User: What surface does this nanobody cover on its target, the bacterial addiction module antidote protein of the HigA family?

Target sequence: MTHTHPGGTIKDACLDELGLNVTDGAKVLGVTRNTLSRIVNGHSGISADMAIRLEKAGWSNADMWLRLQAAYDLAQARLHEDEIHVERYELA

Starting nanobody: QVQLVESGGGLVQAGGSLRLSCAASGFPFRLAEFAWYRQAPGKEREWVAAINLPFDEIKYADSVKGRFTISRDNAKNTVYLQMNSLKPEDTAVYYCYVYTSGRYWGQGTQVTVSA

A model of the two together, with the target as the first chain:
Amino acid sequence: MTHTHPGGTIKDACLDELGLNVTDGAKVLGVTRNTLSRIVNGHSGISADMAIRLEKAGWSNADMWLRLQAAYDLAQARLHEDEIHVERYELA
Amino acid sequence: QVQLVESGGGLVQAGGSLRLSCAASGFPFRLAEFAWYRQAPGKEREWVAAINLPFDEIKYADSVKGRFTISRDNAKNTVYLQMNSLKPEDTAVYYCYVYTSGRYWGQGTQVTVSA
Repeated sequence: MTHTHPGGTIKDACLDELGLNVTDGAKVLGVTRNTLSRIVNGHSGISADMAIRLEKAGWSNADMWLRLQAAYDLAQARLHEDEIHVERYELA
Repeated sequence: QVQLVESGGGLVQAGGSLRLSCAASGFPFRLAEFAWYRQAPGKEREWVAAINLPFDEIKYADSVKGRFTISRDNAKNTVYLQMNSLKPEDTAVYYCYVYTSGRYWGQGTQVTVSA
């Protein structure tokens, strides 16, 4: 199962649906245009700081944004899970 | 600005069905997490069902599993609770709850199930 980068959710649900371009969104979030651009284009993840900014802007809760980022990160890691070698630890 | 308006409550005989609606406005509906709670007279408000994000994960209290169904309609900005096989112990005021950039409650709708 392939997950879309969480920045796509910001672009789709917070910018495009509200008629905001990246410049407008960056002003709302109190970040540079480049900072937001990197996130919406999939070059940077959503940090806890950004999750709080999204929440303060009225765009969902910070918990949801971090869960979305974690799900994406785990999905990416599972693409290479066969290369991760760990033996089950046996309890007595 | 956030508004939650419940409807669909009423009086119904045991074994019957009701569908509750919660019309939501004032926040991005698709980006919100929803739940239904209920409060019977003299009891604490208890959780009934939820739709969580990011993947519309649905959960139910054990007392309602198999009988109640929570759903959402993004086109109508409305959350539903379909209640089947109703029992007298389901009698309560039912509240819509949203977790978006904050936590908000509706005013509630009365459900009364007669024996």

Model: It covers the target's loop from G58 to N61 and the neighboring helices, which offer nonpolar side chains (A13, M64, W65, L68) and charged ones (D12, E17, D63, R67). All structures and effects on binding here are a prediction model's presumably sensible estimates, not measurements. Numbering runs sequentially along each chain, without an antibody scheme. Each design is made from the best so far, called the reference, and compared with it.

User: What do the replacements E33Q, Y99F and T100F do together?

Model: This design ranks far worse than the start. In the reference, binder E33 in CDR1 hydrogen-bonds to target N61 and forms a salt bridge with R67. In CDR3, Y99 hydrogen-bonds to target D63, and the T100 backbone pairs with that of target N61. The variant cannot be placed reliably, so its contacts are unknown, and no single replacement can be blamed.

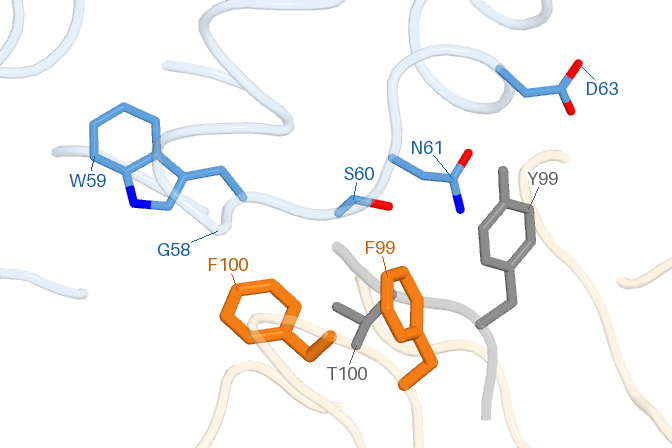
T100F and Y99F are shown near target S60, N61 and D63, with old side chains gray, new ones orange and target residues blue. Here and below, any dashes link polar atoms that lie close in one sampled model; only those that persist from model to model count as bonds in the text.

User: What about E33Q with P54D and S101H?

Model: The calculation disfavors it. Binder Q33 only grazes the former partners of E33. In CDR2, P54 rests against target R67 and L68, whereas D54 finds no stable contact. H101 in CDR3 keeps the serine's contact with target G58 but not E55. Hydrogen bonds from binder L53 and Y99 also disappear, though T100 gains one, so the cost may be shared.

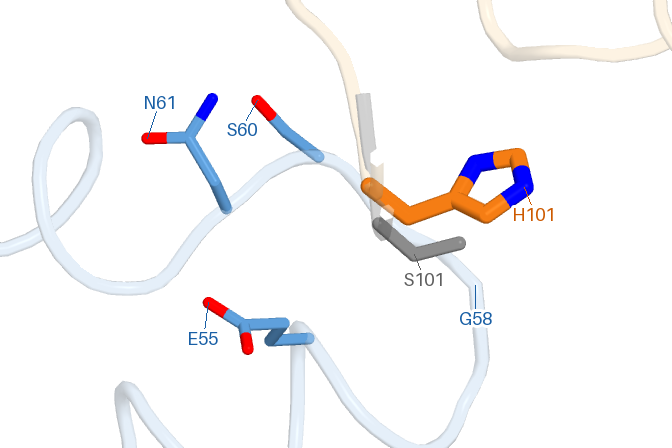
S101H is shown with target E55, G58, S60 and N61.

User: And Y99R alone?

Model: It ranks about level, so the start remains the reference. Arginine still lies against target N61 and turns the hydrogen bond with D63 into a salt bridge. However, binder T100 loses its backbone pairing with N61, which may cancel the gain.

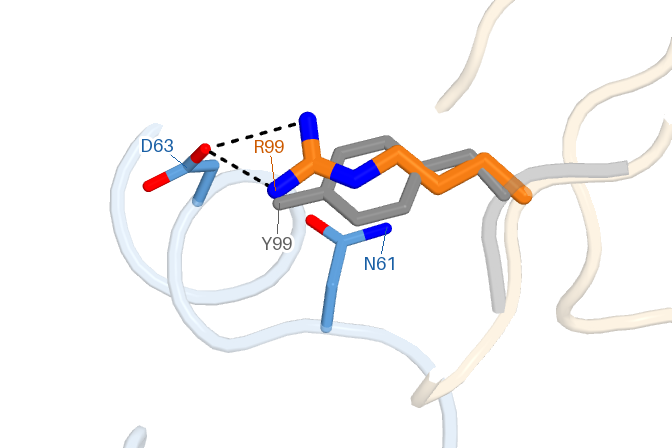
Y99R appears beside target N61 and D63.

User: How do L31I, E33Q and P54F fare?

Model: This design is expected to be a stronger binder and becomes the reference. Binder F54 spreads across target T9, S60, M64, W65 and L68, a broader patch than proline reaches. In CDR1, I31 retains leucine's contact with target W65 and backbone hydrogen bond to S60, while Q33 trades the glutamate's polar bonds for contact with M64. Binder F55 shifts onto target M64 and R67 as L53 lets go of them. Covering nonpolar surface with the new ring plausibly helps, but its contribution is not isolated.

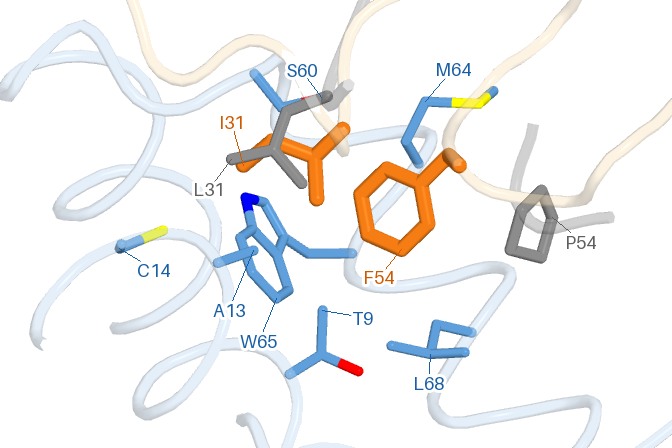
L31I and P54F are shown among target T9, A13, S60, M64, W65 and L68.

User: What does T100V do?

Model: It ranks lower. In the reference, binder T100 hydrogen-bonds to the backbone of target S60 and, through its own backbone, to N61. Valine is similar in shape but lacks the hydroxyl, and it merely brushes this loop. That suggests the loop's exposed backbone needs a polar partner.

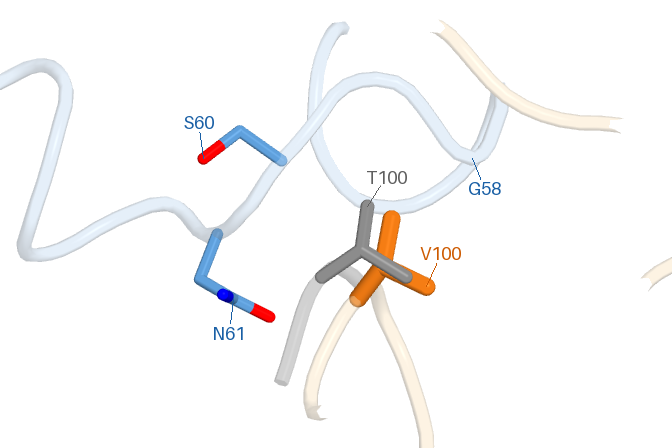
T100V is drawn with target G58, S60 and N61.

User: And I31F?

Model: The calculation strongly disfavors it. Binder I31 fits against target S60 and W65, whereas the phenylalanine variant has no dependable binding arrangement. The ring may be too bulky for a space that accepts leucine or isoleucine.

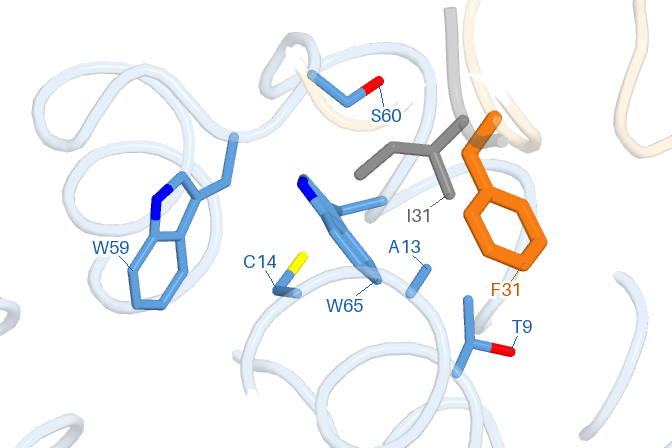
I31F appears among target A13, W59, S60 and W65.

User: What happens with F55A?

Model: A much weaker binder is expected. The ring of binder F55 lies across target M64, R67 and L68, a span that alanine's methyl group could hardly cover. No trustworthy pose emerges, consistent with this CDR2 ring serving as an anchor.

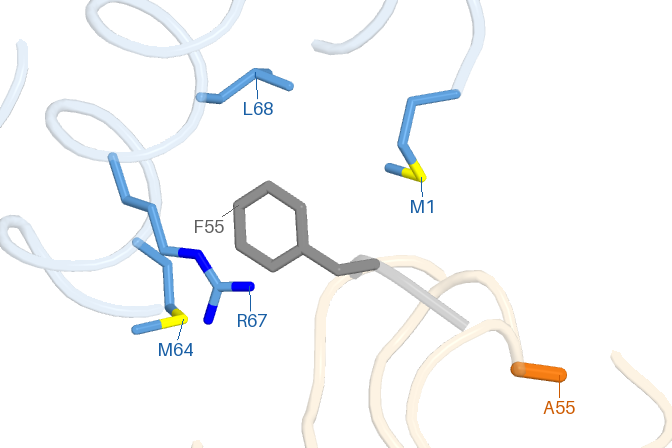
F55A is overlaid on the reference pose beside target M64, R67 and L68.

User: How about F29S?

Model: It ranks far lower, and its placement is uncertain. Binder F29 only skims target E17, so direct contacts do not explain the drop. The ring may instead support the shape of CDR1, which a small polar serine would do poorly.

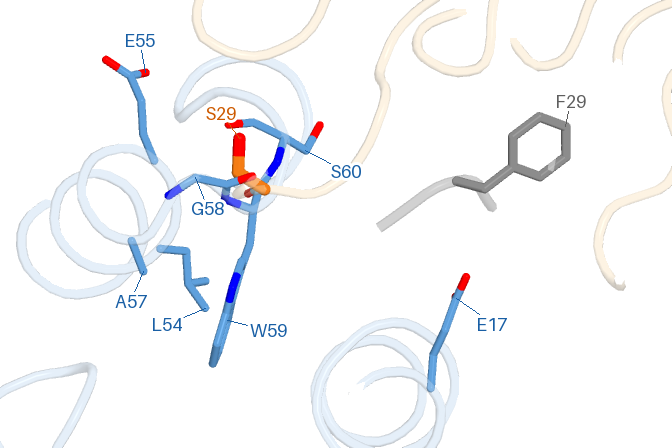
F29S is laid onto the reference pose near target E17, G58 and W59.

User: What is the result of P28D?

Model: This design ranks far worse. Binder P28 in CDR1 sits against target W59, while aspartate contacts A13 instead. Binder Q33 and F54 lose some packing, despite gains at I31, F55 and Y99. One possible cause is a negative charge placed near target E17 and largely nonpolar surface.

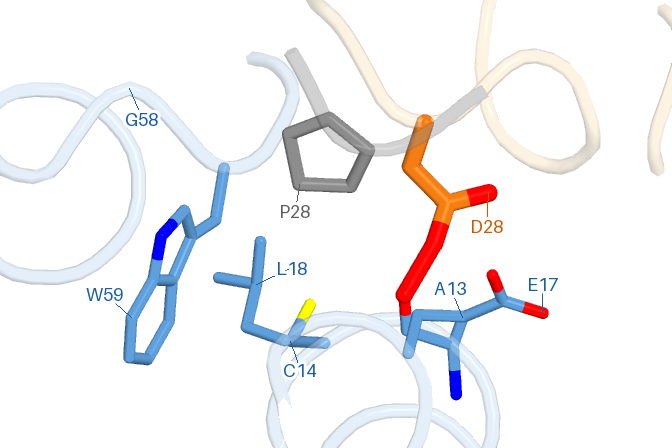
P28D is shown with target A13, E17, L18 and W59.

User: And P28N at the same position?

Model: The ranking is essentially unchanged, and proline stays. Asparagine hydrogen-bonds to the backbone of target A13, while binder I31 gains contact with A13 and Y99 bonds to target D63. Since asparagine resembles aspartate but is neutral, the aspartate's penalty probably comes from its charge more than from losing proline.

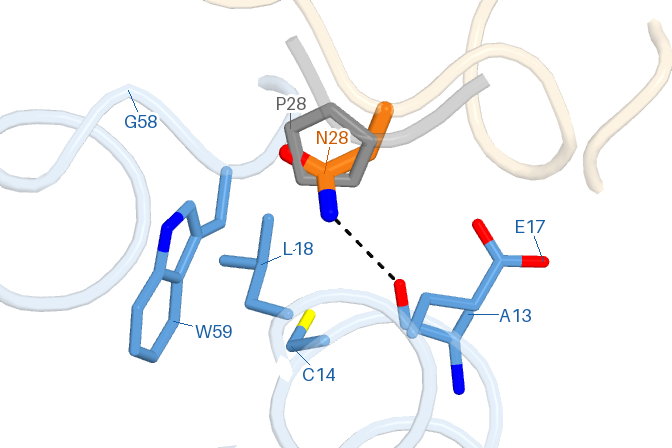
P28N is shown with target A13, C14, E17 and W59.

User: What does Y99R do in the current reference?

Model: Here it ranks higher and is carried forward. Binder Y99 now only leans on target N61, and arginine keeps that contact while adding a salt bridge to D63. Unlike in the starting design, there is no tyrosine hydrogen bond to give up and no loss at T100, which may explain why the same replacement fares differently.

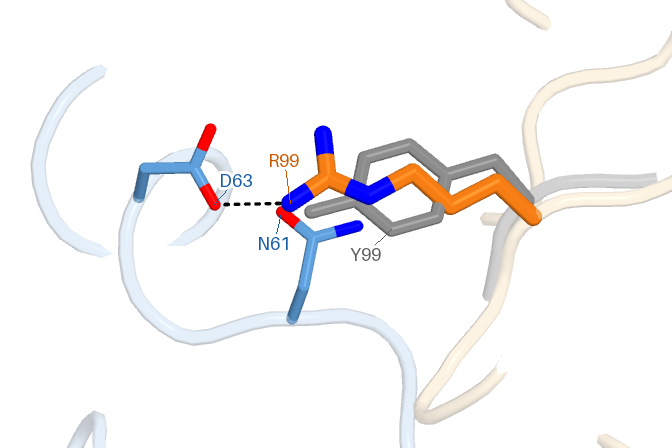
Y99R is drawn next to target N61 and D63.

User: How does S101G fare?

Model: It is favored by the calculation and becomes the reference. Serine touches target E55 and G58, whereas glycine uses its backbone to hydrogen-bond with N61 and the backbone of S60. Binder Q33 and R99 also gain hydrogen bonds to that loop, and P28 reaches target C14. Glycine's small size and flexibility probably let CDR3 settle closer.

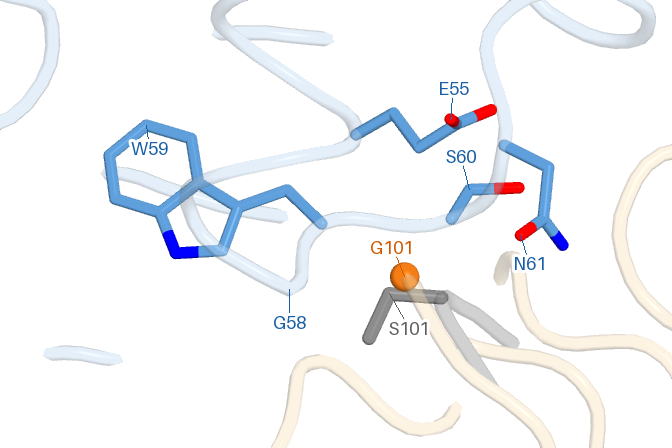
S101G appears with target E55, G58, S60 and N61.

User: What about I31L, Q33E and R99D together?

Model: The combination is heavily disfavored. Binder D99 hydrogen-bonds to target N61 but loses the salt bridge to D63, which it may repel. E33 has no lasting contact where glutamine engages target S60, N61 and M64. L31 reaches target T9 and M64, while binder F54 loses S60, M64 and W65. The effects cannot be separated, though the starting residues at 31 and 33 evidently make different contacts in this setting.

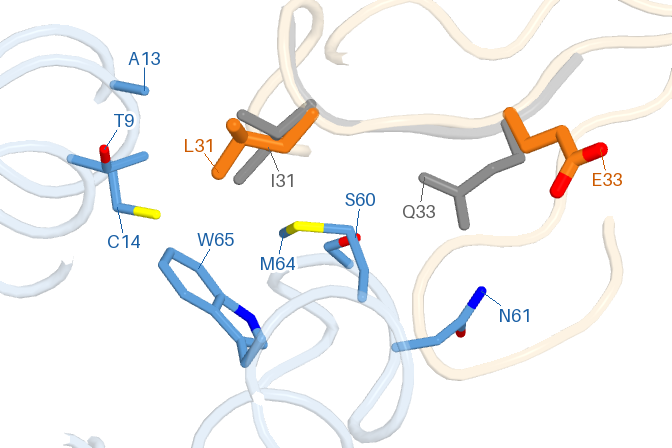
I31L and Q33E are shown among target T9, S60, N61, M64 and W65.

User: And F27Y?

Model: It ranks worse. Either ring at this CDR1 position makes only glancing contact with target G58, so the interface offers no clear reason for the cost of the added hydroxyl.

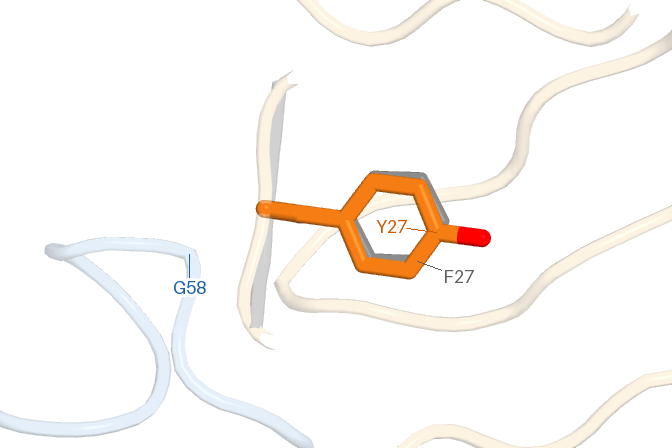
F27Y is drawn beside target G58.

User: What comes of F55L?

Model: This design is expected to bind much more weakly. Leucine keeps the contact with target M64 but loses those with R67 and L68. Together with the alanine result, this suggests that binder position 55 needs the reach and flat face of a ring as well as nonpolar character.

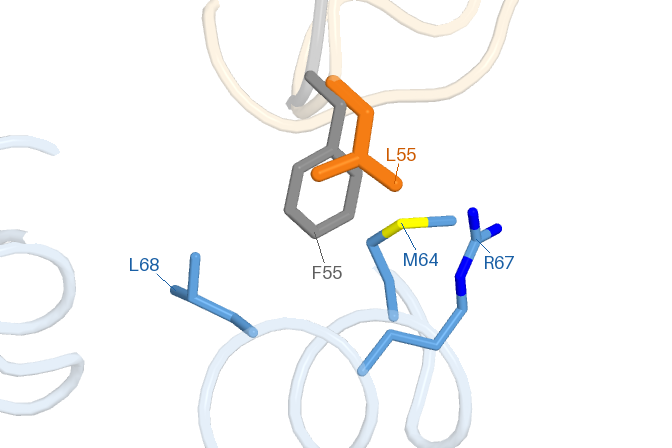
F55L appears with target M64, R67 and L68.

User: How about F54A, F55W and G102F?

Model: That set ranks lower. Of the broad patch under binder F54, alanine retains only target M64. W55 contacts target R67 and L68 but leaves M64. In CDR3, G102 is marginally in touch with target N61, as F102 is with E55 and K56. Binder Q33 also loses its contacts. Removing the F54 ring is a plausible cause, but it is not tested alone.

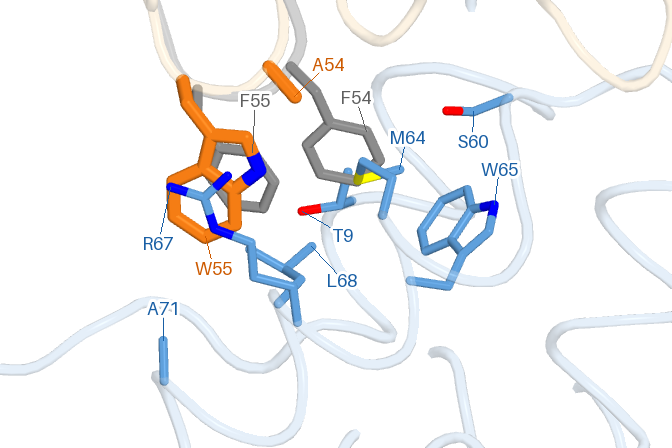
F55W and F54A are shown among target T9, M64, W65, R67 and L68.

User: What does I31N do?

Model: A weaker binder is expected. Asparagine preserves the contact and backbone hydrogen bond with target S60 but gives up isoleucine's packing against A13 and W65. Binder R30 also loses its salt bridge to target E17. A polar amide seems poorly matched to this nonpolar spot.

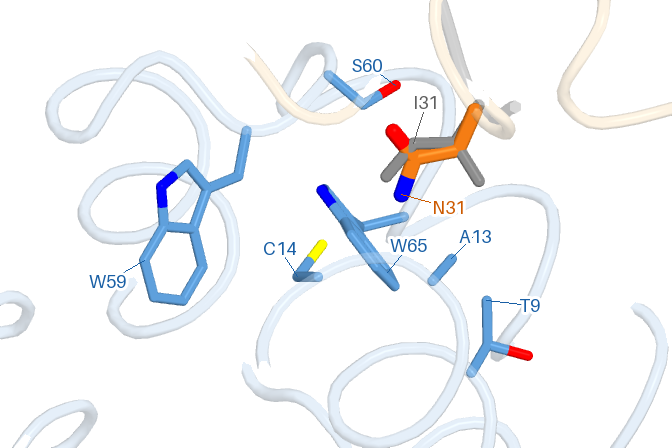
I31N is drawn with target A13, S60 and W65.

User: And R30S with I31V and T100V?

Model: The calculation disfavors this design. Binder R30 in CDR1 forms a salt bridge with target E17, hydrogen-bonds to the D12 backbone and lies against A13, whereas serine just grazes A13. V31 no longer reaches target W65, and V100 loses threonine's hydrogen bond to the G58 backbone. T100V is also disfavored alone in an earlier reference, so the share of the other replacements is uncertain.

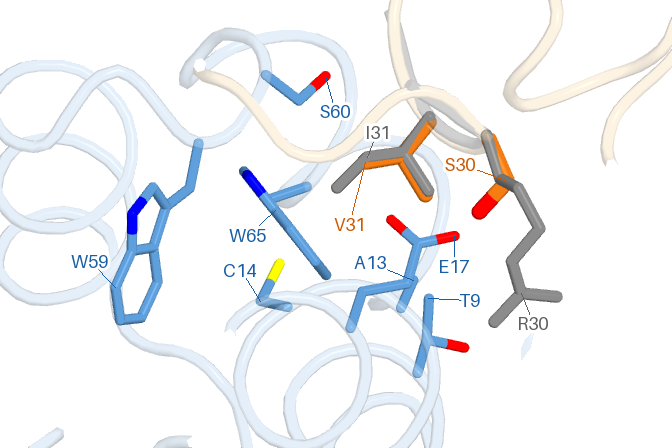
I31V and R30S appear with target A13, E17, S60 and W65.

User: Which design ranks best overall?

Model: The one carrying L31I, E33Q, P54F, Y99R and S101G. It ranks far better than the start, and its interface is predicted with confidence.

Its sequence: QVQLVESGGGLVQAGGSLRLSCAASGFPFRIAQFAWYRQAPGKEREWVAAINLFFDEIKYADSVKGRFTISRDNAKNTVYLQMNSLKPEDTAVYYCYVRTGGRYWGQGTQVTVSA

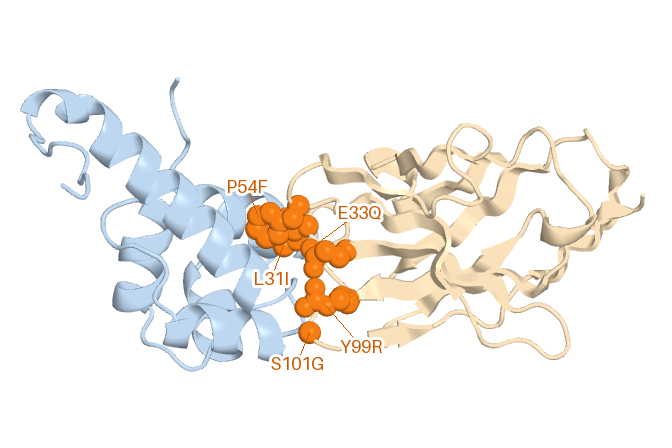
The whole complex is shown with the target pale blue, the binder pale orange and side chains that differ from the start as orange spheres.

User: What does this target want from a binder?

Model: The predictions favor nonpolar coverage of the helical surface around target M64, W65 and L68, provided by phenylalanines at binder positions 54 and 55 and a medium-sized aliphatic residue such as isoleucine at 31.

Along the target's G58 to N61 loop, they favor close hydrogen bonding, with threonine's hydroxyl at binder position 100 and glycine at 101. Neutral Q33 joins this network, although its benefit is not isolated. Around these contacts, the best design matches charges: binder R99 with target D63, binder R30 with target E17, and binder E57 with target R67.

The predictions argue against shrinking binder F55, putting an aromatic or polar side chain at 31, removing the hydroxyl at 100, or placing an acid at 28 and probably 99. They also favor keeping binder F27 and F29, even though these rings scarcely meet the target.